# Fitting a minibinder to a helical patch on a flavodoxin-like protein

A surface that mixes greasy and charged groups poses a double problem: a partner has to cover the nonpolar parts while leaving the charges either paired or in water. The site here, on a flavodoxin-like domain-containing protein from Actinomycetota, is such a surface. It is mostly helical, with a tryptophan, an isoleucine, an alanine and a glycine among lysines, arginines and a glutamate. Structures and outcomes alike are computed predictions, with no lab measurement behind them.

Target sequence: MNVVVVYESRTGTTREAAELIGGAARRAGADVHVFPIEHIELKPLAEADMVFVGSWVDGLFFFGQRPGGARKIWALPAIDRKRMSVFCTYAKNPGKTLRKMAGILEAKGAEVVEEQAFHRKRLDVGLDAYVADALAAVPVAGSGNRA

Starting binder, 81 residues: MSEKTKNLLELVEQAKEYVPPEQRLGQIPNFVKLIGKFGISKKDALRIFKAMYEAAGDNEELKKKTLEAKKWALKNGIGKN

This is the structural model for those sequences.
Amino acid sequence: MNVVVVYESRTGTTREAAELIGGAARRAGADVHVFPIEHIELKPLAEADMVFVGSWVDGLFFFGQRPGGARKIWALPAIDRKRMSVFCTYAKNPGKTLRKMAGILEAKGAEVVEEQAFHRKRLDVGLDAYVADALAAVPVAGSGNRA
Amino acid sequence: MSEKTKNLLELVEQAKEYVPPEQRLGQIPNFVKLIGKFGISKKDALRIFKAMYEAAGDNEELKKKTLEAKKWALKNGIGKN
């Protein structure tokens, strides 16, 4: 199973979450590449069975929460029909950040199967379950059906 | 206006801001799919198609394809509620 983790990070917290996600996927037996969004390698991305896309929460405290770097998410290549999972890191309230990330990816043709917000001080909480659920959504070899 | 309609309208504005017109052509079917998936009402679906048409500006191919998608969607019962 090929896994790619792509992240947009302002202060390093989302990068840390991405590395933890990558580690959990590797422990589950996946071949994993972790990239900052501006340095993606196209071959691993095209070969991925699951792509994790992560960003930080942008917005005014309790209102207007949105994914940081939305322009970069819109610019992602090789999205059409790709199976994806979204995550974000937040300080206080993730708001609708995950839904907005998923909306961008779905507008680009992706199938978004899992979403998880991580508090910046508790990146471990729910991380293993999130990764397990995302990888469980990958079809067993030879099934190939679209959902 | 539903929350899902507001989200789709926001995506239309973001695509206008961040996505070149030629790439937006390929996204029109994805917006139609989302309208159907979310059970968007006819009134709200028409608002979304209008926003997509206005976002096309003076790009005649985008305008044409948006109108074709609207016609197809309404004929096939998308946005009927």

The binder meets the site mainly with two helices. From helix 1, L11 rests on target W74, G103 and I104, while Q14, A15 and Y18 gather around W74, joined by V19 from the next loop. From helix 2, N30 and F31 lie against target A107, and L34 against target E106. Binder E3, E10 and K37 form salt bridges with target K96, K100 and E106, respectively.

Each round makes its replacements in the best design so far, called the parent, and is compared with it.

## Round 1: L11M

L11M is predicted to diminish binding. The parent's leucine, in helix 1, reaches target W74, G103 and I104. Methionine keeps W74 and G103 but loses I104, while binder L34 picks up a contact with target A107. Both side chains are nonpolar, so shape is the likely difference: branched leucine may fill this spot better than a slender, flexible chain. The parent stays.

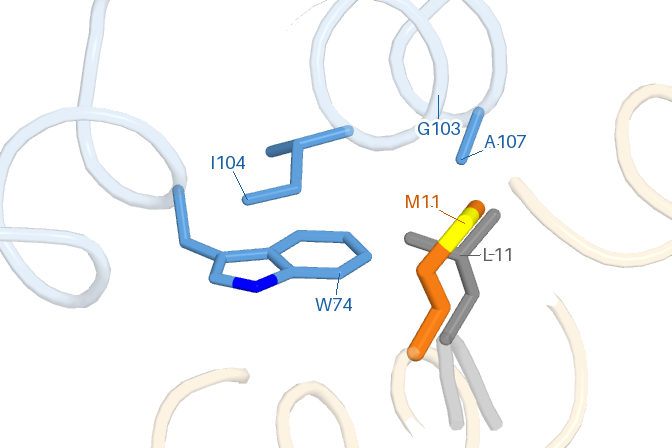
L11M beside target W74, G103, I104 and A107, with the old side chain in gray, the new one in orange and target residues in blue. Here and below, any dashes link polar atoms that lie close in one sampled model; only those that persist from model to model count as bonds in the text.

## Round 2: E10V + L11Q

Together, E10V + L11Q are predicted to diminish binding sharply. The variant has no reliable bound arrangement, so only the parent's contacts can guide a reading. Valine cannot keep the salt bridge from binder E10 to target K100, and glutamine brings a polar amide to the nonpolar patch that L11 covers. Either could be costly, and this round cannot separate them. Both are dropped.

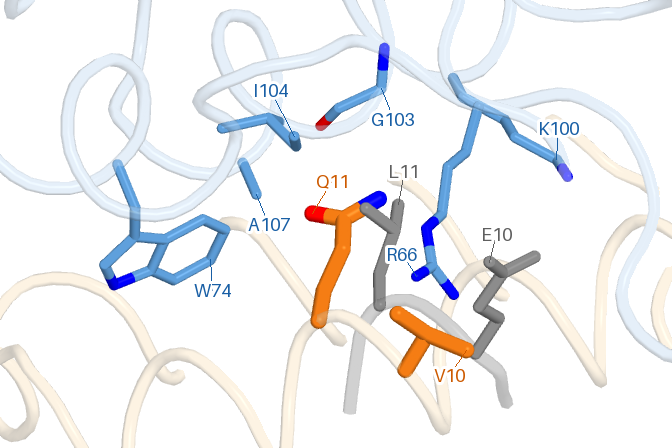
E10V + L11Q, with target residues including W74, K100, G103 and I104.

## Round 3: L11F

The prediction for L11F is that it greatly diminishes binding, and the binder can no longer be placed with confidence. Phenylalanine is hydrophobic like leucine, but its rigid ring may be too bulky for the space by target W74, G103 and I104. Taken with methionine, this suggests that position 11 needs a particular size and shape as well as nonpolar character. Leucine remains.

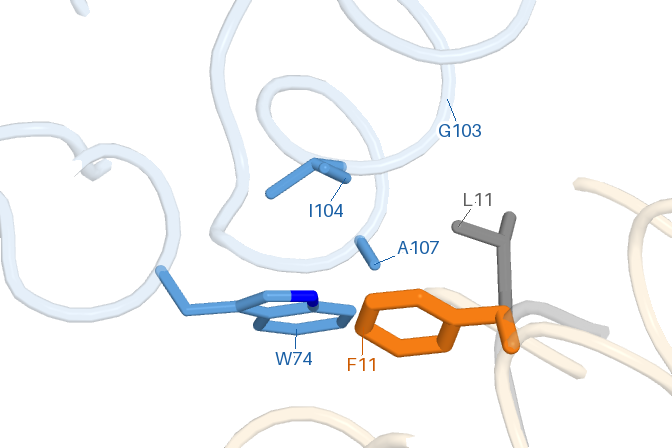
L11F laid onto the parent's pose, near target W74, G103, I104 and A107.

## Round 4: N30L

N30L is predicted to diminish binding by a wide margin. In the parent, this helix 2 asparagine lies against target A107 and hydrogen-bonds to its backbone. Leucine is similar in size but has no polar group to make that bond. The modelled complex is too uncertain to read, so the missing bond is a plausible cause only. The replacement is set aside.

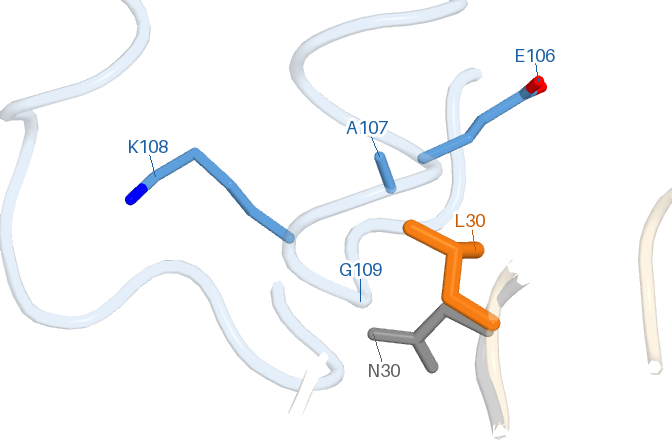
N30L superimposed on the parent's pose, beside target E106, A107, K108 and G109.

## Round 5: N30D

With N30D, predicted binding is strongly diminished, and no trustworthy pose emerges. Aspartate has nearly the shape of asparagine, but it is negatively charged and cannot donate a hydrogen bond. Target A107 lies near the end of a helix, where backbone carbonyls often lack partners. A need for a donor there would explain the results for both leucine and aspartate. The parent keeps N30.

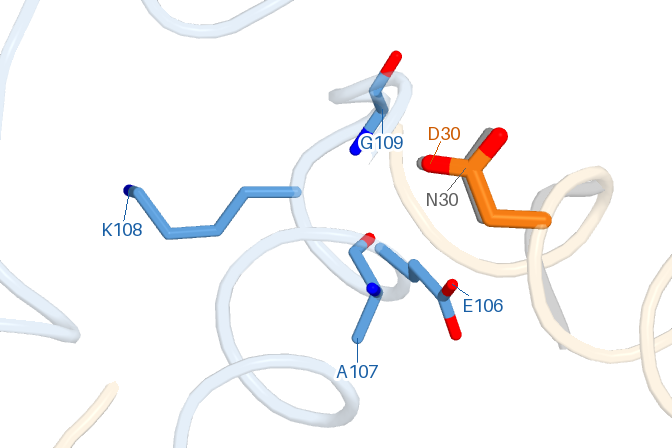
N30D placed on the parent's pose, with the target stretch from E106 to G109.

## Round 6: Q27M

Q27M is predicted to boost binding. The helix 2 glutamine only grazes target W74, A107 and K108, whereas methionine settles against W74 and A107. A flexible nonpolar chain suits an indole ring and a methyl group, and it probably extends the buried surface where the amide offered little. This variant becomes the parent.

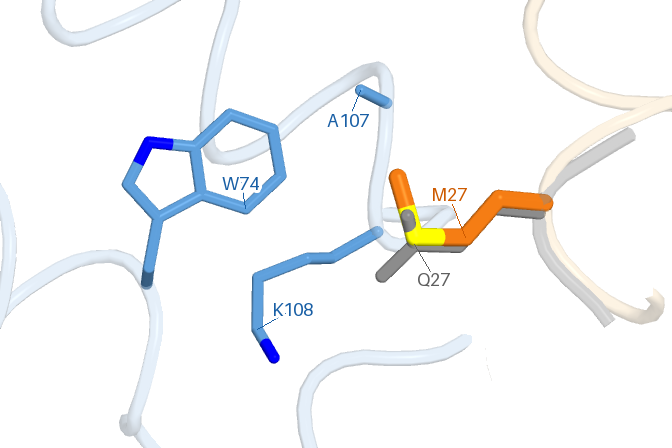
Q27M with target W74, A107 and K108.

## Round 7: Y18H

Y18H leaves predicted binding essentially unchanged. At this helix 1 position, histidine lies against target R71 and W74 just as tyrosine does. A smaller flat ring appears to serve about as well, which suggests that the tyrosine hydroxyl is dispensable. With no clear gain, the parent retains Y18.

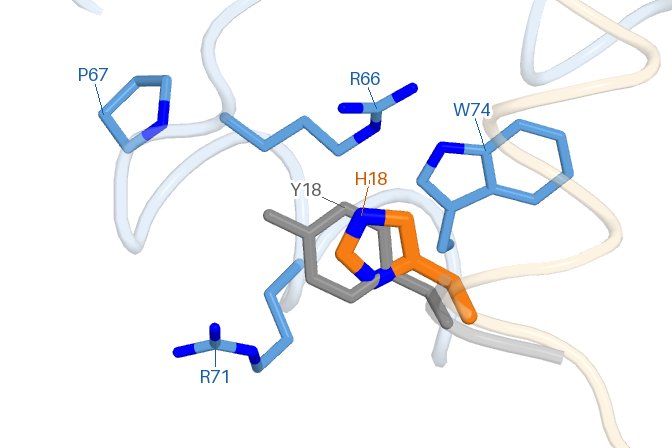
Y18H near target R66, P67, R71 and W74.

## Round 8: Q14E + A15Y

The pair Q14E + A15Y is predicted to boost binding. Both sit in helix 1. Glutamate keeps glutamine's hydrogen bond and packing with target W74, and tyrosine touches W74 as alanine did. Meanwhile, binder M27 loses its close contact with target W74 and A107.

These contacts do not explain the gain. An added negative charge may suit this basic site, and tyrosine offers more surface, but neither replacement can be credited alone. Both pass into the new parent.

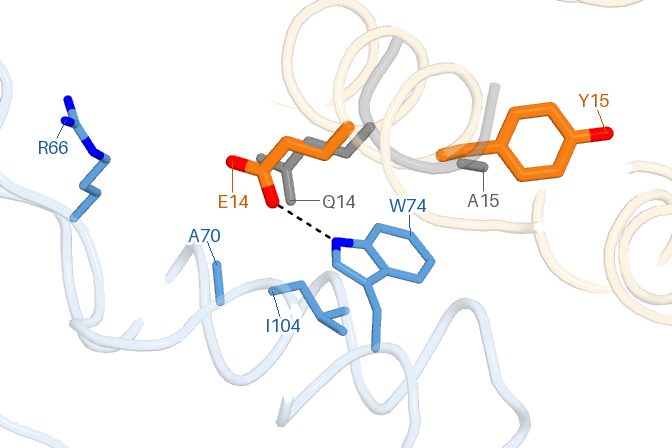
Q14E + A15Y, shown with target R66, A70, W74 and I104.

## Round 9: K64S

K64S has no appreciable effect on predicted binding. Position 64 is in the binder's helix 4, where neither lysine nor serine makes a persistent contact with the target. Removing a charge away from the interface seems to matter little, and the parent stands.

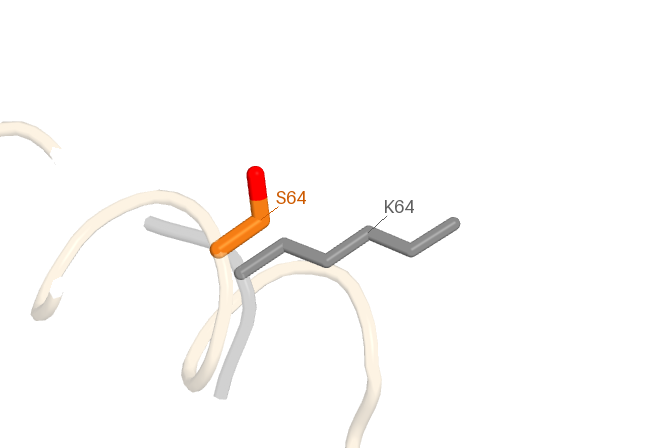
K64S, with no target residue close enough to be drawn.

## Round 10: K80E

Predicted binding stays about level with K80E. This loop residue near the binder's C terminus has no lasting target contact before or after the charge reversal. Making the binder more negative overall is apparently not enough, even against a basic site. K80 is kept.

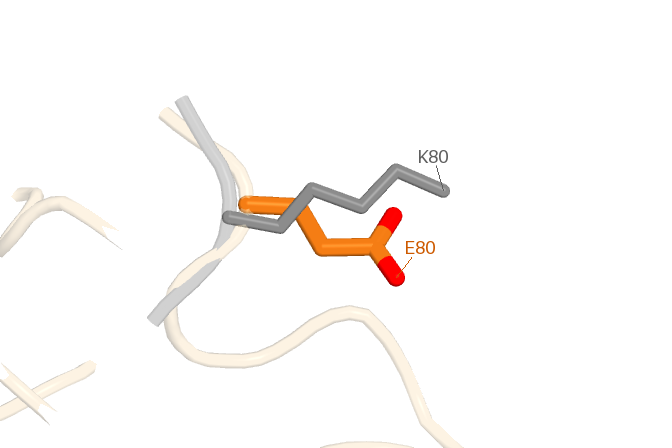
K80E, which has no target residue near enough to show.

## Round 11: Y18V

Y18V is predicted to diminish binding severely. Valine still touches target R71 and W74, and binder M27 regains W74, but polar contacts disappear across the interface. Binder E10 loses its salt bridge to target K100, binder E14 its hydrogen bond to W74, and binder K37 its salt bridge to target E106.

Since histidine is tolerated, a flat ring at position 18 may help hold the whole binder in register. Short, beta-branched valine, which also favors helices less, may let it shift. The parent is unchanged.

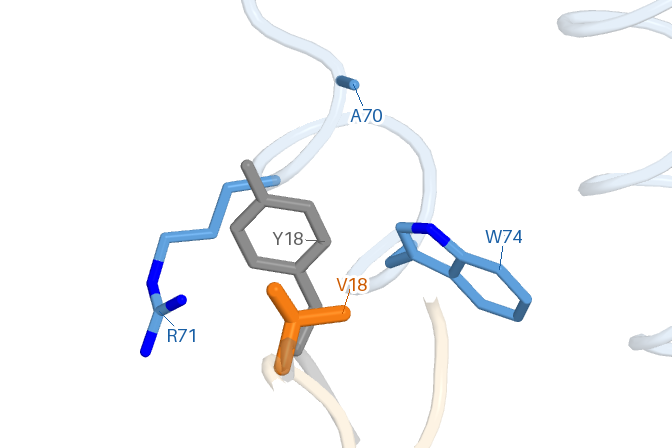
Y18V next to target A70, R71 and W74.

## Round 12: V19T + M27R

For V19T + M27R, the prediction is greatly diminished binding. Valine in the loop after helix 1 rests on target W74, which the more polar threonine hardly reaches. M27 only brushes the target in this parent, while arginine presses against target K108 and brings two positive charges together. Binder L11 gains a contact with target A107. Charge repulsion and poorer cover of W74 are both reasonable suspects, with their shares unknown. Neither replacement is kept.

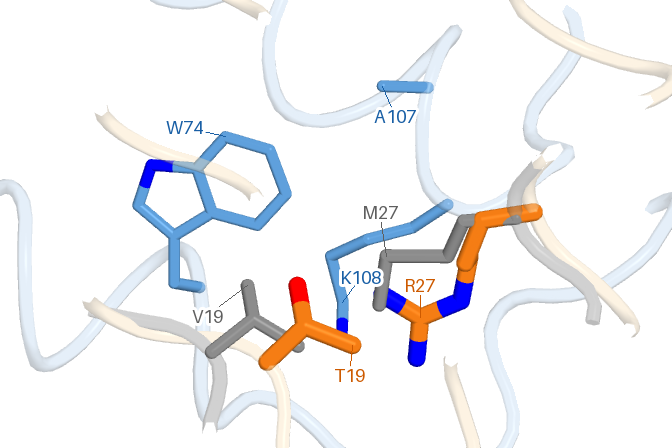
V19T + M27R with target W74, A107 and K108.

## Round 13: E3S + N30Y

E3S + N30Y is expected to diminish binding heavily, and it gives no dependable model of the complex. Serine in helix 1 cannot form the salt bridge that E3 makes with target K96. Tyrosine puts a large ring where the compact N30 amide bonds to the backbone of target A107. The result fits the earlier sensitivity of position 30, although E3S may contribute too. The parent carries on.

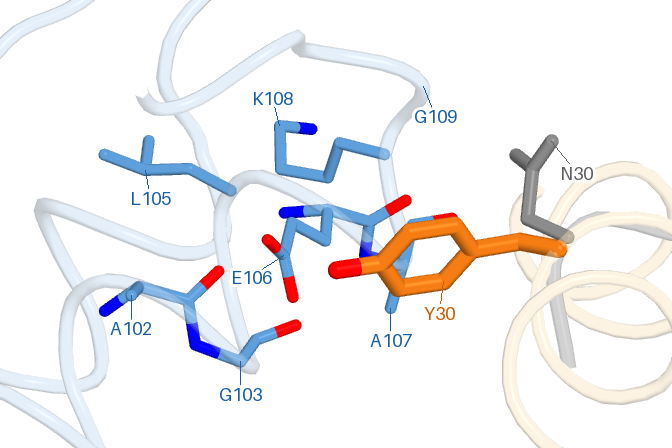
N30Y laid onto the parent's pose, beside target residues A102 to G109.

## Round 14: E14Y + Y18L

Combining E14Y + Y18L is predicted to diminish binding steeply. Where the variant would sit is uncertain. In the parent, E14 hydrogen-bonds to target W74, and Y18 lies against target R71 and W74. The replacements swap a carboxylate for a bulky ring at one position and remove a ring at the other. Disruption around the tryptophan is a likely reason, but it cannot be assigned to either alone. Both are discarded.

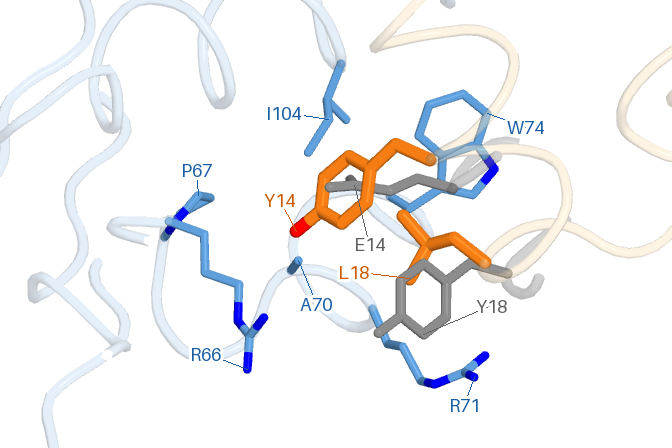
E14Y + Y18L among target residues including R66, R71, W74 and I104.

## Round 15: N7L + Y15A

N7L + Y15A is predicted to boost binding. In helix 1, N7 makes only glancing contact with target K96 and R99, whereas leucine nestles against target R99 and K100. The carbon stems of arginine and lysine can serve as nonpolar surface while their charged tips stay free. Position 15 returns to alanine and still touches target W74.

Elsewhere, binder E10 now packs against K100 as well as pairing with it, binder E14 gains a salt bridge to the same lysine, and binder M27 again rests on W74. Leucine may add buried surface while the smaller alanine lets the helices settle, but the two are not tested apart. This variant becomes the parent.

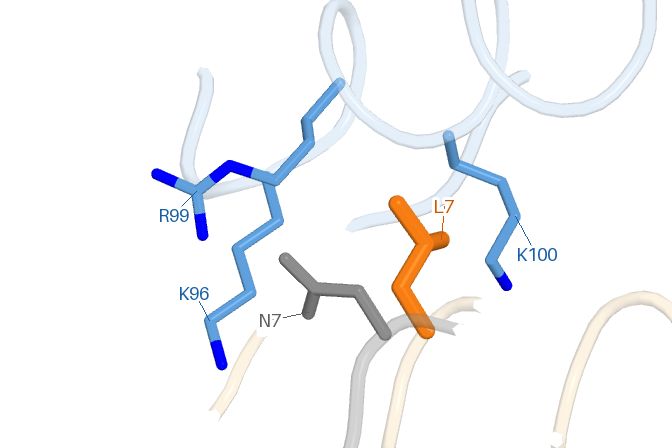
N7L beside target K96, R99 and K100.

## Round 16: Y18L + N30E

Y18L + N30E is predicted to diminish binding substantially. Leucine keeps contact with target R71 and W74, though without a ring. Glutamate touches target A107 and G109 and forms a salt bridge with target R81, but it gives up the backbone hydrogen bond and approaches the like-charged target D80. Binder K33 also comes near the positive R81, and binder E10 loses its packing on target K100.

The new salt bridge apparently does not offset these changes. The outcome agrees with a preference for a ring at 18 and an amide at 30, without isolating either. The parent is retained.

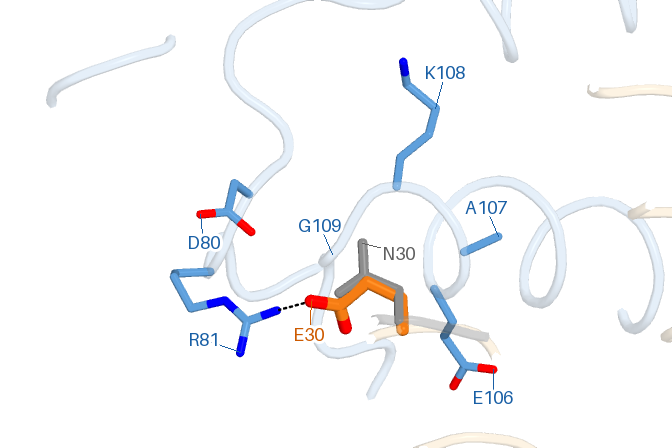
N30E with target D80, R81 and residues E106 to G109.

## The final design

The best design overall is the one from round 15. It differs from the start by N7L + Q14E + Q27M, with position 15 back at its original alanine. Its interface is modelled with confidence, and it is predicted to bind far better than the starting binder.

Final sequence: MSEKTKLLLELVEEAKEYVPPEQRLGMIPNFVKLIGKFGISKKDALRIFKAMYEAAGDNEELKKKTLEAKKWALKNGIGKN

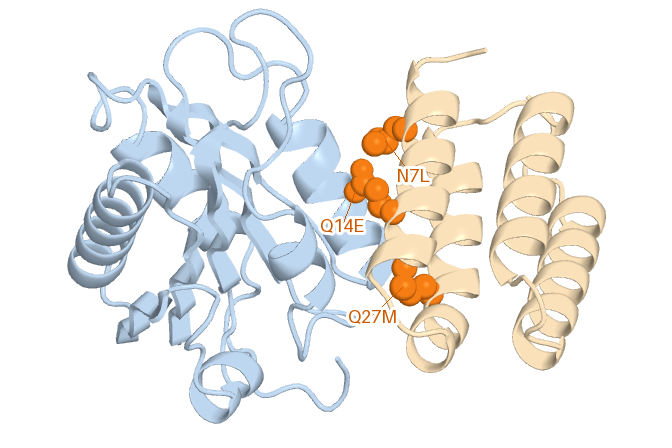
The whole final complex, with the target in pale blue, the binder in pale orange and the side chains that differ from the start as orange spheres.

## What this target wants from a binder

The predictions favor close, largely nonpolar cover of target W74 and the neighboring G103, I104 and A107. Binder position 11 does best with leucine among the residues tried, and position 18 with a flat ring, either tyrosine or histidine. Methionine at 27 bridges W74 and A107 and is the only gain isolated to a single replacement. Binder A15, V19 and F31 complete this cover, with no apparent need for a large residue at 15.

At binder position 30, the predictions favor asparagine, probably because its compact amide donates a hydrogen bond to the target backbone at A107.

Around this core, the favored design matches each charge locally. Binder E3 pairs with target K96, binder E10 and E14 with target K100, and binder K37 with target E106, while E14 also hydrogen-bonds to W74. Binder L7 lies along target R99 and K100, and binder L34 against E106. Support for these positions comes from modelled contacts and combined replacements, so their individual worth is less certain.

The predictions argue against methionine or phenylalanine at 11, valine at 18 and loss of the amide at 30. More tentatively, they disfavor a positive charge at 27, next to target K108, and polar replacements at 11 or 19. Charge changes at binder positions 64 and 80, away from the interface, offer no predicted benefit.